Q: What is the target, and where does the antibody sit on it?

A: It is a CYTH domain-containing protein from the Terrabacteria group. The binder, an antibody Fv, covers several strands and the neighbouring loops and helices. All structures and outcomes here are model predictions, and experiments might show otherwise.

Q: These are the sequences, numbered sequentially along each chain.

Target: MHHRPRDRSVECELKFRVAGPRDHARLRALLRKRGAKLEGKYDEENYRFDGPGKSTRHTTLRLRVLDGGPRGVLTAKGPAKFVGGVKVREETEVEVKDAHATLDLLAELGFRVEFTYNKHRAAWILDGVVTVTLDTLAFGSFVELEGPLEVLPEKARSLDFDPKNALKDSYSVLARKHLQTAKRPPAKSA

Starting antibody: VH: QVQLVESGGGVVRPGRSLRLSCAASGFTLRSYGMNWVRQAPGKGLEWVAYIFLNGNNKYYRDSVKGRFTISRDDSKNTLYLQMNSLRTEDTAVYYCARRYFNRTRVKDEERRDNVWGLGTTVTVSS VL: DIVMTQSPLSLSVTPGEPASISCRSSQSELETDGFDSPDWYLQKPGHSPQLLIYLDDNLASGVPDRFSGSGSGTEYTLKISRVEAEDVGVYYCMQRIWYTLTFGQGTKLEIK

Backbone model:
């Protein structure tokens, strides 16, 4: 297990569903007006795992493959709690040089891919401290804010998002629900 | 060094089939999404198909959908394009190309590499 | 159907002079959900295409700073502040939306 400095061990976020591209366009215009900096635009292949002897701590394991690889991000997340609408979870995260080798390694250790989902993401930095992401998945359009707990609610309000309306479910949970209501996930393959 | 080499081009009559190969060296094909792009004589570049790391996901331009199949054999480090029911408008040089990162923050080791093959020529004429 | 339209299609430039190539997308910022900015490529004679500009106005590795990209909405421009002999070739804008790529027709740049 790879240990990281304590200041990287806690994720604080707000997630909002939006109706579609018009809401994303409104947010991009506002971010530009506020002088936010575009960090990147990329796609993710997300692999959600089931493991042998699942932890009683309710740990979630996910591998994200960025922009078609080879690099990925392996994340283990602890249980969520909510503080003033803000979702707070411990996480352990490591970049991996080869996502496919990581998949193979996890399979040898008895982990199985439970399901996958894809995400198209544009990431912005607001005020140098909050990451705002505009996300598109097969099951909808979303906005996330990630940053320090003490600033997130006000930053969300400044972008016309009410923290009370934040979703509690992760993309993994939403993806699982979407797959359960459909026989197969929406795909862009021929 | 990192290299892509296409082969399997040739001269064929309309309605026939060809299979293009793209051999990768200096890197593991399995780790990357891959494209086919073509260029008709005297014309510009035209995207043909894309295949994911998860080789079950594929995308095609509309004019080739149902006729062309992109595939990969990672054990041979090779990408393929099966071209059926060829038409004269399919005449082109065909390139394979590796997908690159589209991020503003790229470390030196994650530097954007633009890897294309040298191309193989397909001529469809009667 | 997505169309990328470049102008001019051919350009003759005296060495040391500036050059400008424009590209127009048939899809708006809204239709692309913000993925409207093209990448720019140069294909030198006898070579495979080479990436110049990505993600709005970022220079690819090894590309000199005399190249720049700009634009918004549906109109985008590649500029070369001082053209050099090595800049000869065909320039393409390319829009990537999810996993599909659409190239412009190309602009041939020649030295006078």
């Amino acid at each position: 297990m790879h240990h990281r400095p304590r200041d990287r061990s806690v994720e604080c976020e707000l997630k909002f569903r939006v109706a579609g591209p018009r809401d994303h366009a409104r947010l991009r215009a506002l971010l530009r007006k506020r002088g936010a900096k575009l960090e990147g635009k990329y796609d993710e292949e997300n692999y959600r795992f089931d493991g042998p002897g699942k932890s009683t701590r309710h740990t979630t394991l996910r591998l994200r493959v960025l922009d078609g690889g080879p690099r990925g991000v392996l994340t283990a997340k602890g249980p969520a709690k909510f503080v003033g609408g803000v979702k707070v979870r411990e996480e352990t995260e490591v970049e991996v040089k080869d996502a496919h080798a990581t998949l193979d390694l996890l399979a040898e250790l008895g982990f199985r891919v439970e399901f996958t989902y894809n995400k198209h993401r544009a990431a912005w930095i607001l005020d140098g401290v909050v990451t705002v992401t505009l996300d598109t998945l097969a099951f909808g359009s979303f906005v996330e804010l990630e940053g320090p707990l003490e600033v997130l609610p006000e930053k969300a309000r400044s972008l016309d998002f009410d923290p009370k309306n934040a979703l509690k479910d992760s993309y993994s949970v939403l993806a699982r629900k979407h797959l359960q209501t459909a026989k197969r996930p929406p795909a862009k393959s021929a | 060094q990192v290299q892509l080499v296409e082969s399997g081009g040739g001269v064929v009559r309309p309605g026939r089939s060809l299979r293009l190969s793209c051999a990768a060296s200096g890197f593991t094909l399995r780790s990357y999404g891959m494209n086919w792009v073509r260029q008709a004589p005297g014309k510009g570049l035209e995207w043909v198909a894309y295949i994911f790391l998860n080789g079950n996901n594929k995308y095609y331009r509309d004019s080739v959908k149902g006729r062309f199949t992109i595939s990969r054999d990672d054990s041979k480090n090779t990408l393929y394009l099966q071209m059926n029911s060829l038409r004269t408008e399919d005449t082109a040089v065909y390139y394979c190309a590796r997908r690159y990162f589209n991020r503003t923050r790229v470390k030196d080791e994650e530097r954007r590499d633009n890897v294309w093959g040298l191309g193989t020529t397909v001529t469809v004429s009667s | 159907d997505i169309v990328m339209t470049q102008s001019p299609l051919s350009l003759s430039v005296t060495p040391g002079e500036p050059a400008s190539i424009s590209c127009r997308s048939s899809q708006s910022e809204l239709e692309t959900d913000g993925f409207d900015s093209p990448d720019w490529y140069l294909q030198k004679p006898g070579h495979s295409p080479q990436l110049l500009i990505y993600l709005d106005d970022n220079l690819a590795s090894g590309v000199p700073d005399r190249f720049s990209g700009s634009g918004s909405g549906t109109e985008y421009t590649l500029k070369i502040s001082r053209v050099e002999a090595e800049d000869v070739g065909v320039y393409y804008c390319m829009q990537r939306i999810w996993y599909t790529l659409t190239f412009g027709q190309g602009t041939k740049l020649e030295i006078k």

Does heavy-chain Y32M + light-chain E29S leave binding unchanged?

A: No, predicted binding drops sharply. Heavy-chain Tyr32 rests on the target's Gly69 and Pro70, while light-chain Glu29 forms salt bridges with target Arg28 and Arg32. Losing the ring or the charge could be responsible, but the variant has no reliable modelled placement.

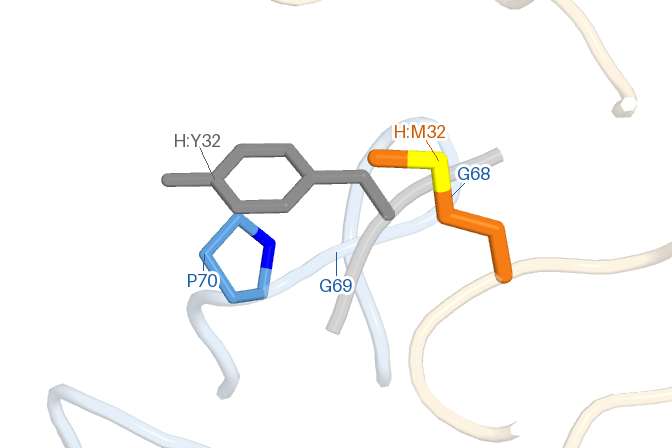
Heavy-chain Y32M beside target Gly68, Gly69 and Pro70, with the old side chain gray, the new one orange and target residues blue. The close-ups each come from a single predicted structure, whose polar contacts are dashed; the text follows the consensus of the predictions, so the two can differ.

Q: Is binding impaired by heavy-chain Y100N + light-chain D33W?

A: Yes, the predicted impairment is large. Heavy-chain Tyr100 only grazes target Asp67, but light-chain Asp33, in CDR-L1, hydrogen-bonds to the target's His24 and Thr136 and pairs with its Arg28. Tryptophan may be too bulky there, though the complex is too uncertain to tell.

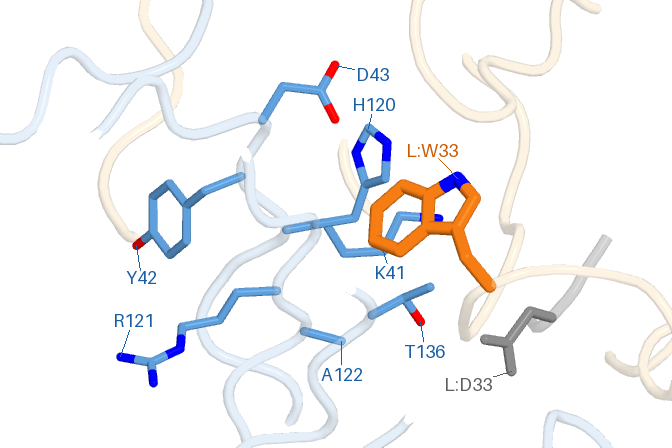
Light-chain D33W with target Lys41, His120 and Thr136.

Q: I'm worried heavy-chain F52H + light-chain D33E might wreck binding. Should I be?

A: Yes, binding is predicted to worsen. Heavy-chain Phe52 lies against target Glu45, and histidine is smaller and more polar. Glutamate keeps the charge of light-chain Asp33 but reaches farther. With no dependable structure for the variant, neither change can be singled out.

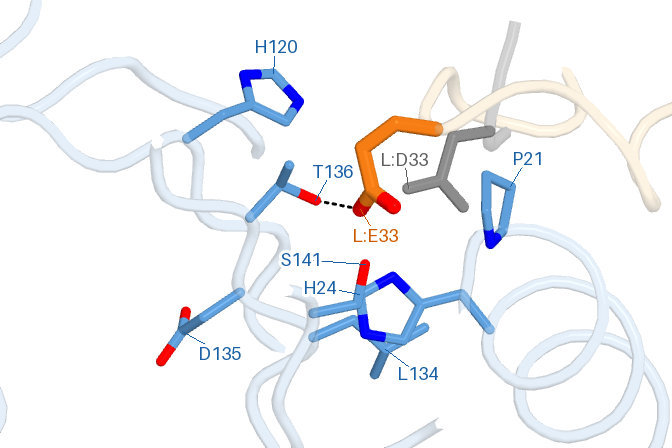
Light-chain D33E with target Pro21, His24 and Thr136.

Q: If light-chain Y99D were made, would binding suffer?

A: No, it is expected to hold about steady. This CDR-L3 tyrosine leans on target Asp43, whereas aspartate merely brushes target Ser189. Heavy-chain Asn102 loses a backbone hydrogen bond to target Asp67 while heavy-chain Asn54 gains one to target Glu45, perhaps compensating. The change is not kept.

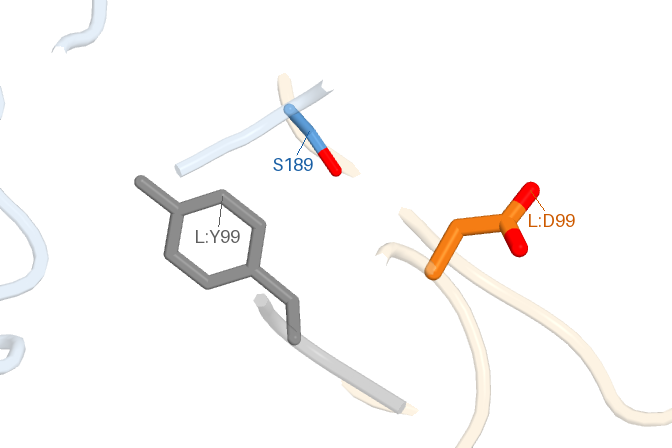
Light-chain Y99D near target Ser189, with the old binder overlaid on the new pose.

Q: Evaluate heavy-chain E109W: better binder, worse binder, or equivalent?

A: About equivalent in the predictions, so it is set aside. The CDR-H3 glutamate has no lasting target contact, while tryptophan reaches the target's Arg71 and Glu95. Touching more surface does not necessarily improve a design.

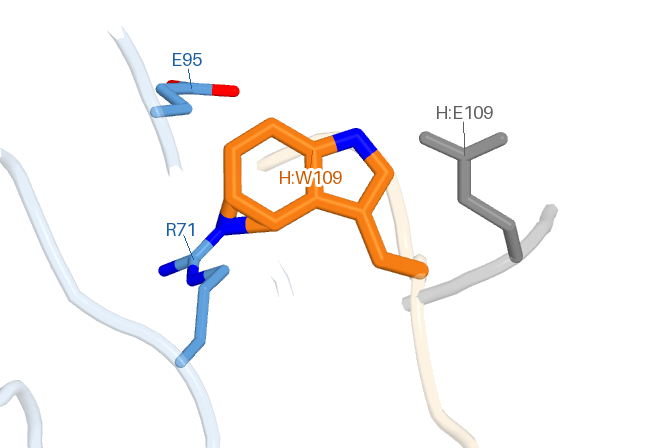
Heavy-chain E109W with target Arg71 and Glu95.

Q: Explain what heavy-chain F101W does to binding.

A: It leaves predicted binding essentially unchanged. This CDR-H3 phenylalanine sits against the target's Leu66 and Asp67. Tryptophan keeps both and adds target Arg71, so a larger ring seems tolerated without benefit. The starting antibody remains the best design so far.

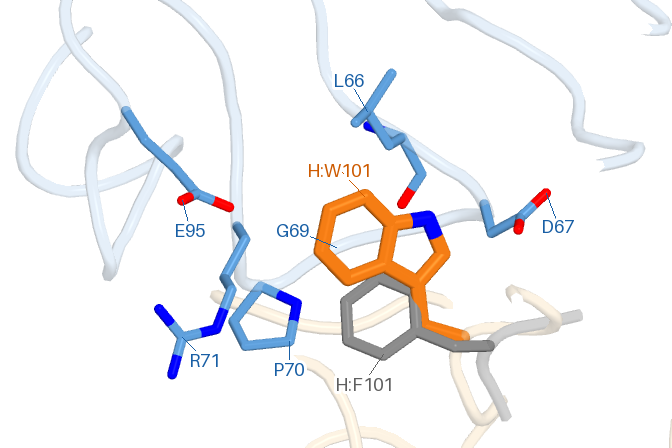
Heavy-chain F101W with target Leu66, Asp67 and Arg71.

Q: Does heavy-chain L53I leave binding unchanged?

A: No, predicted binding goes up. The CDR-H2 leucine touches target His100, whereas isoleucine settles against Val65 on a target strand. Light-chain Trp98 also picks up target Lys119. Isoleucine branches closer to the backbone, which may fit it better against the nonpolar valine. This becomes the best design so far and the basis for further changes.

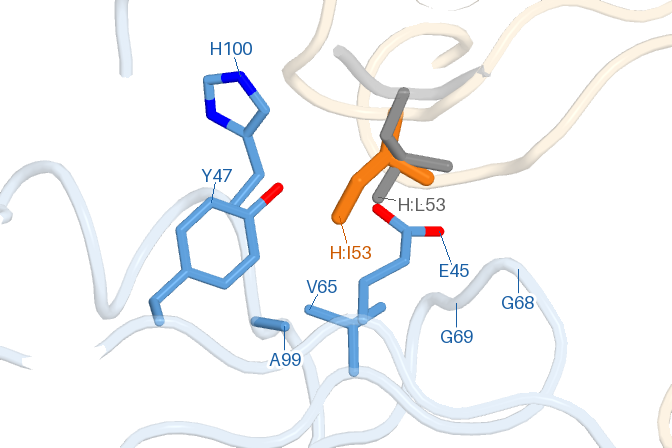
Heavy-chain L53I with target Val65, Ala99 and His100.

Q: Is binding impaired by heavy-chain F52V + light-chain R96M?

A: Yes, modelled binding is impaired. Valine still touches target Glu45, as phenylalanine does. Light-chain Arg96, however, forms a salt bridge with target Asp67, while the neutral methionine just skims target Asp43. Heavy-chain Arg99 also loses its bridge to that same Asp67. Weaker charge pairing is a plausible cause, though the smaller valine may contribute.

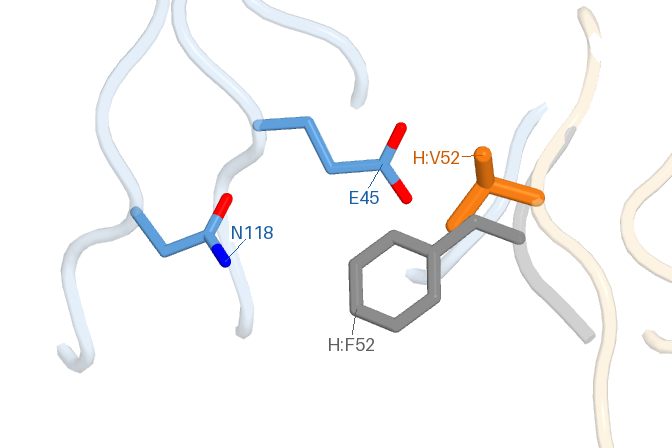
Heavy-chain F52V with target Glu45 and Asn118.

Q: I'm worried light-chain G34S might wreck binding. Should I be?

A: Yes, binding is predicted to worsen. The glycine's backbone hydrogen-bonds to target Lys41, whereas serine makes only a glancing contact with target His120. Nearby light-chain residues lose contacts with the target's Pro21, Arg28 and Arg121, suggesting that a side chain here disturbs how CDR-L1 sits.

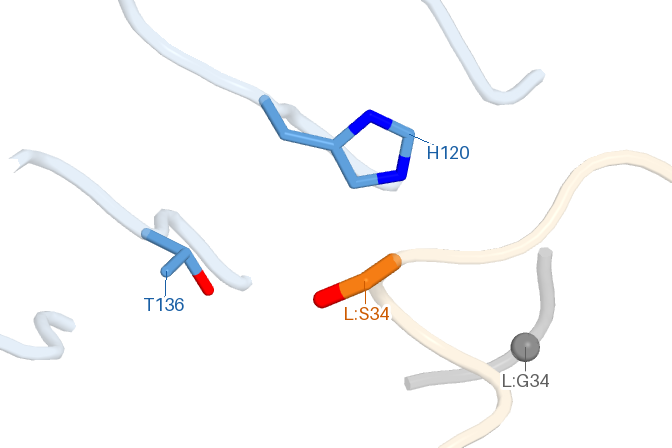
Light-chain G34S near target His120 and Thr136, with the old binder overlaid on the new pose.

Q: If heavy-chain F101Q + light-chain R96N were made, would binding suffer?

A: Yes, it is expected to suffer. Glutamine trades the ring's packing against target Leu66, Asp67 and Arg71 for a hydrogen bond to that leucine's backbone. Asparagine gives up the salt bridge to target Asp67 and hardly reaches target Asp43. Both variants lacking light-chain Arg96 fare worse, which implicates its charge, although neither isolates it.

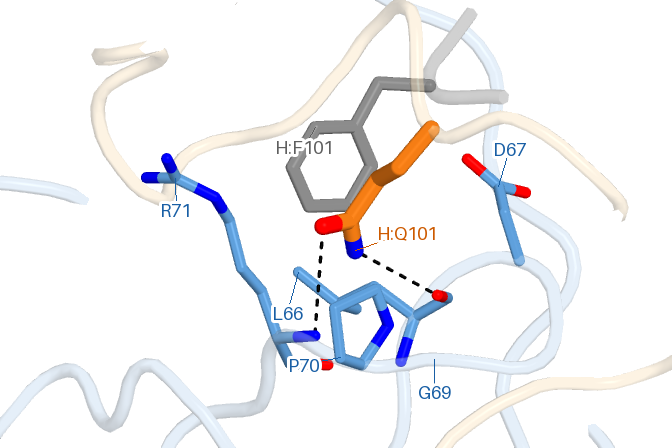
Heavy-chain F101Q with target Leu66, Asp67 and Arg71.

Q: Evaluate light-chain G34D: better binder, worse binder, or equivalent?

A: A far worse binder, by prediction. It replaces the glycine that bonds to target Lys41, and no trustworthy arrangement of the complex emerges. Since serine also does harm, the loop probably needs glycine's small size or backbone freedom.

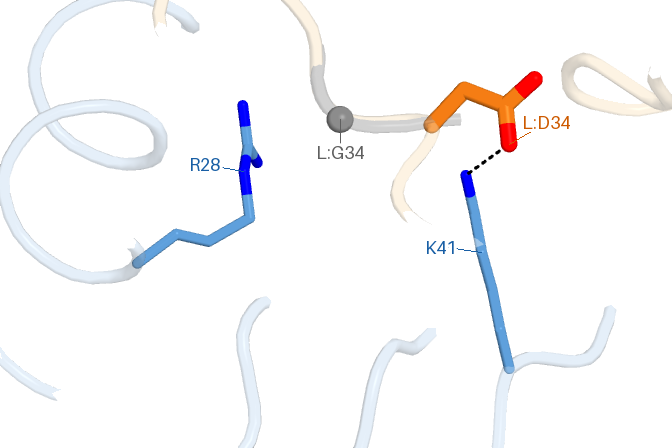
Light-chain G34D with target Arg28 and Lys41.

Q: Explain what heavy-chain R99K + R105I does to binding.

A: It impairs predicted binding. Heavy-chain Arg99 bridges the target's Asp43 and Asp67, while lysine simply lies against its Asp67 and Gly68. Heavy-chain Arg105 pairs with target Glu39, while isoleucine touches target Gly40. Arginine's broad charged tip may span acids that lysine cannot, but both changes remove salt bridges, so either could be responsible.

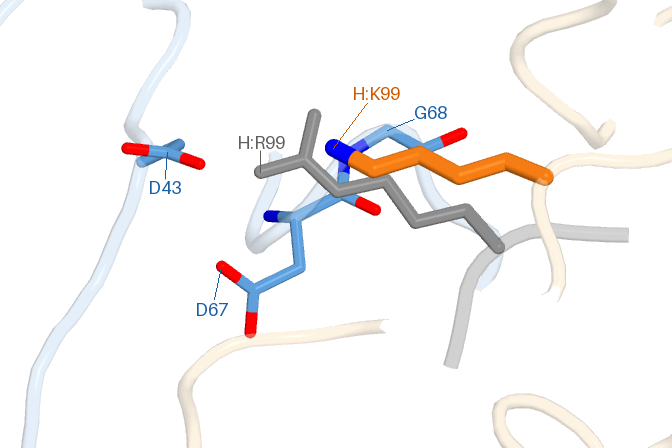
Heavy-chain R99K with target Asp43, Asp67 and Gly68.

Q: Does heavy-chain F101S + light-chain D33P leave binding unchanged?

A: No, computed binding goes up, making this the best design so far. Serine gives up the ring's contacts with target Leu66 and Arg71 but hydrogen-bonds to target Asp67. Proline stays against target Pro21 while shedding aspartate's polar links to target His24, Arg28 and Thr136.

Elsewhere, heavy-chain Ile53 gains contact with target Ala99 and a backbone hydrogen bond to target His100, and light-chain Asp36 bonds to target His120. Proline may stiffen CDR-L1 usefully, unlike tryptophan or glutamate, or serine may allow a closer fit. Neither change can take the credit alone.

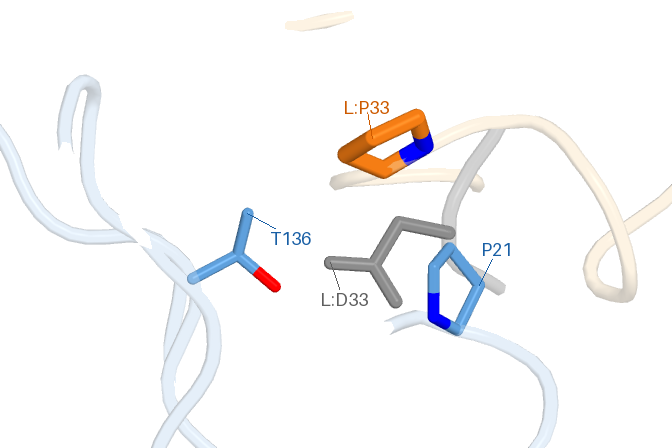
Light-chain D33P near target Pro21 and Thr136, with the old binder overlaid on the new pose.

Q: Is binding impaired by heavy-chain V106Y?

A: No, predicted binding is preserved. Neither valine nor tyrosine consistently touches the target from this CDR-H3 position. Light-chain Leu55 gains contact with target Lys41 without evident benefit, and the valine stays.

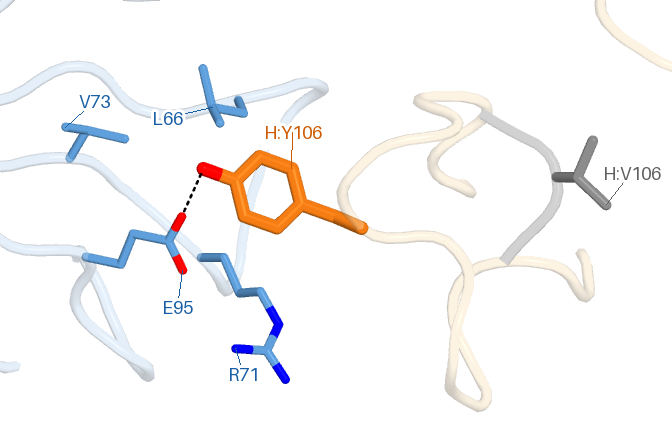
Heavy-chain V106Y with target Leu66, Arg71 and Glu95, the old binder overlaid on the new pose.

Q: I'm worried heavy-chain R103Y might wreck binding. Should I be?

A: No, it seems to leave modelled binding alone. The arginine sits near the like charge of target Arg71, whereas tyrosine nestles against target Tyr42 and Leu66 and makes a backbone hydrogen bond to target Asp67. That looks favorable, so the contacts do not explain the lack of gain. The change is not kept.

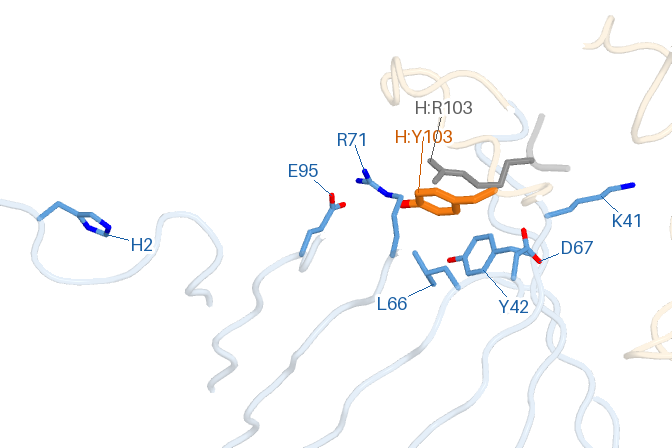
Heavy-chain R103Y with target Tyr42, Leu66, Asp67 and Arg71.

Q: Which design is best overall?

A: The one carrying heavy-chain L53I + F101S and light-chain D33P. It is predicted to bind far better than the start, with moderate confidence in its interface.

Final antibody: VH: QVQLVESGGGVVRPGRSLRLSCAASGFTLRSYGMNWVRQAPGKGLEWVAYIFINGNNKYYRDSVKGRFTISRDDSKNTLYLQMNSLRTEDTAVYYCARRYSNRTRVKDEERRDNVWGLGTTVTVSS VL: DIVMTQSPLSLSVTPGEPASISCRSSQSELETPGFDSPDWYLQKPGHSPQLLIYLDDNLASGVPDRFSGSGSGTEYTLKISRVEAEDVGVYYCMQRIWYTLTFGQGTKLEIK

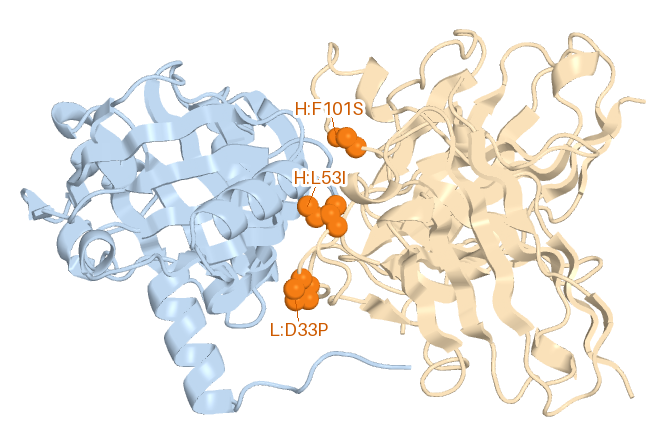
The whole final complex, with the target pale blue, the binder pale orange and side chains that differ from the start as orange spheres.

Q: What does this target want from a binder?

A: The predictions favor arginines facing the target's acidic Glu39, Asp43 and Asp67, at heavy-chain positions 99 and 105 and probably light-chain position 96. They favor isoleucine at heavy-chain position 53, against target Val65 and Ala99, and small, polar heavy-chain Ser101 together with light-chain Pro33.

The modelled interface also rests on heavy-chain Arg30 pairing with target Asp104, light-chain Glu29 pairing with target Arg28, and aromatic packing by heavy-chain Tyr32 and Phe52 and light-chain Trp98, though no variant isolates these.

The clearest thing to avoid is replacing light-chain Gly34. Variants that remove those acid-facing arginines also fare worse, and larger aromatics at heavy-chain positions 101, 103, 106 or 109 bring no clear predicted gain.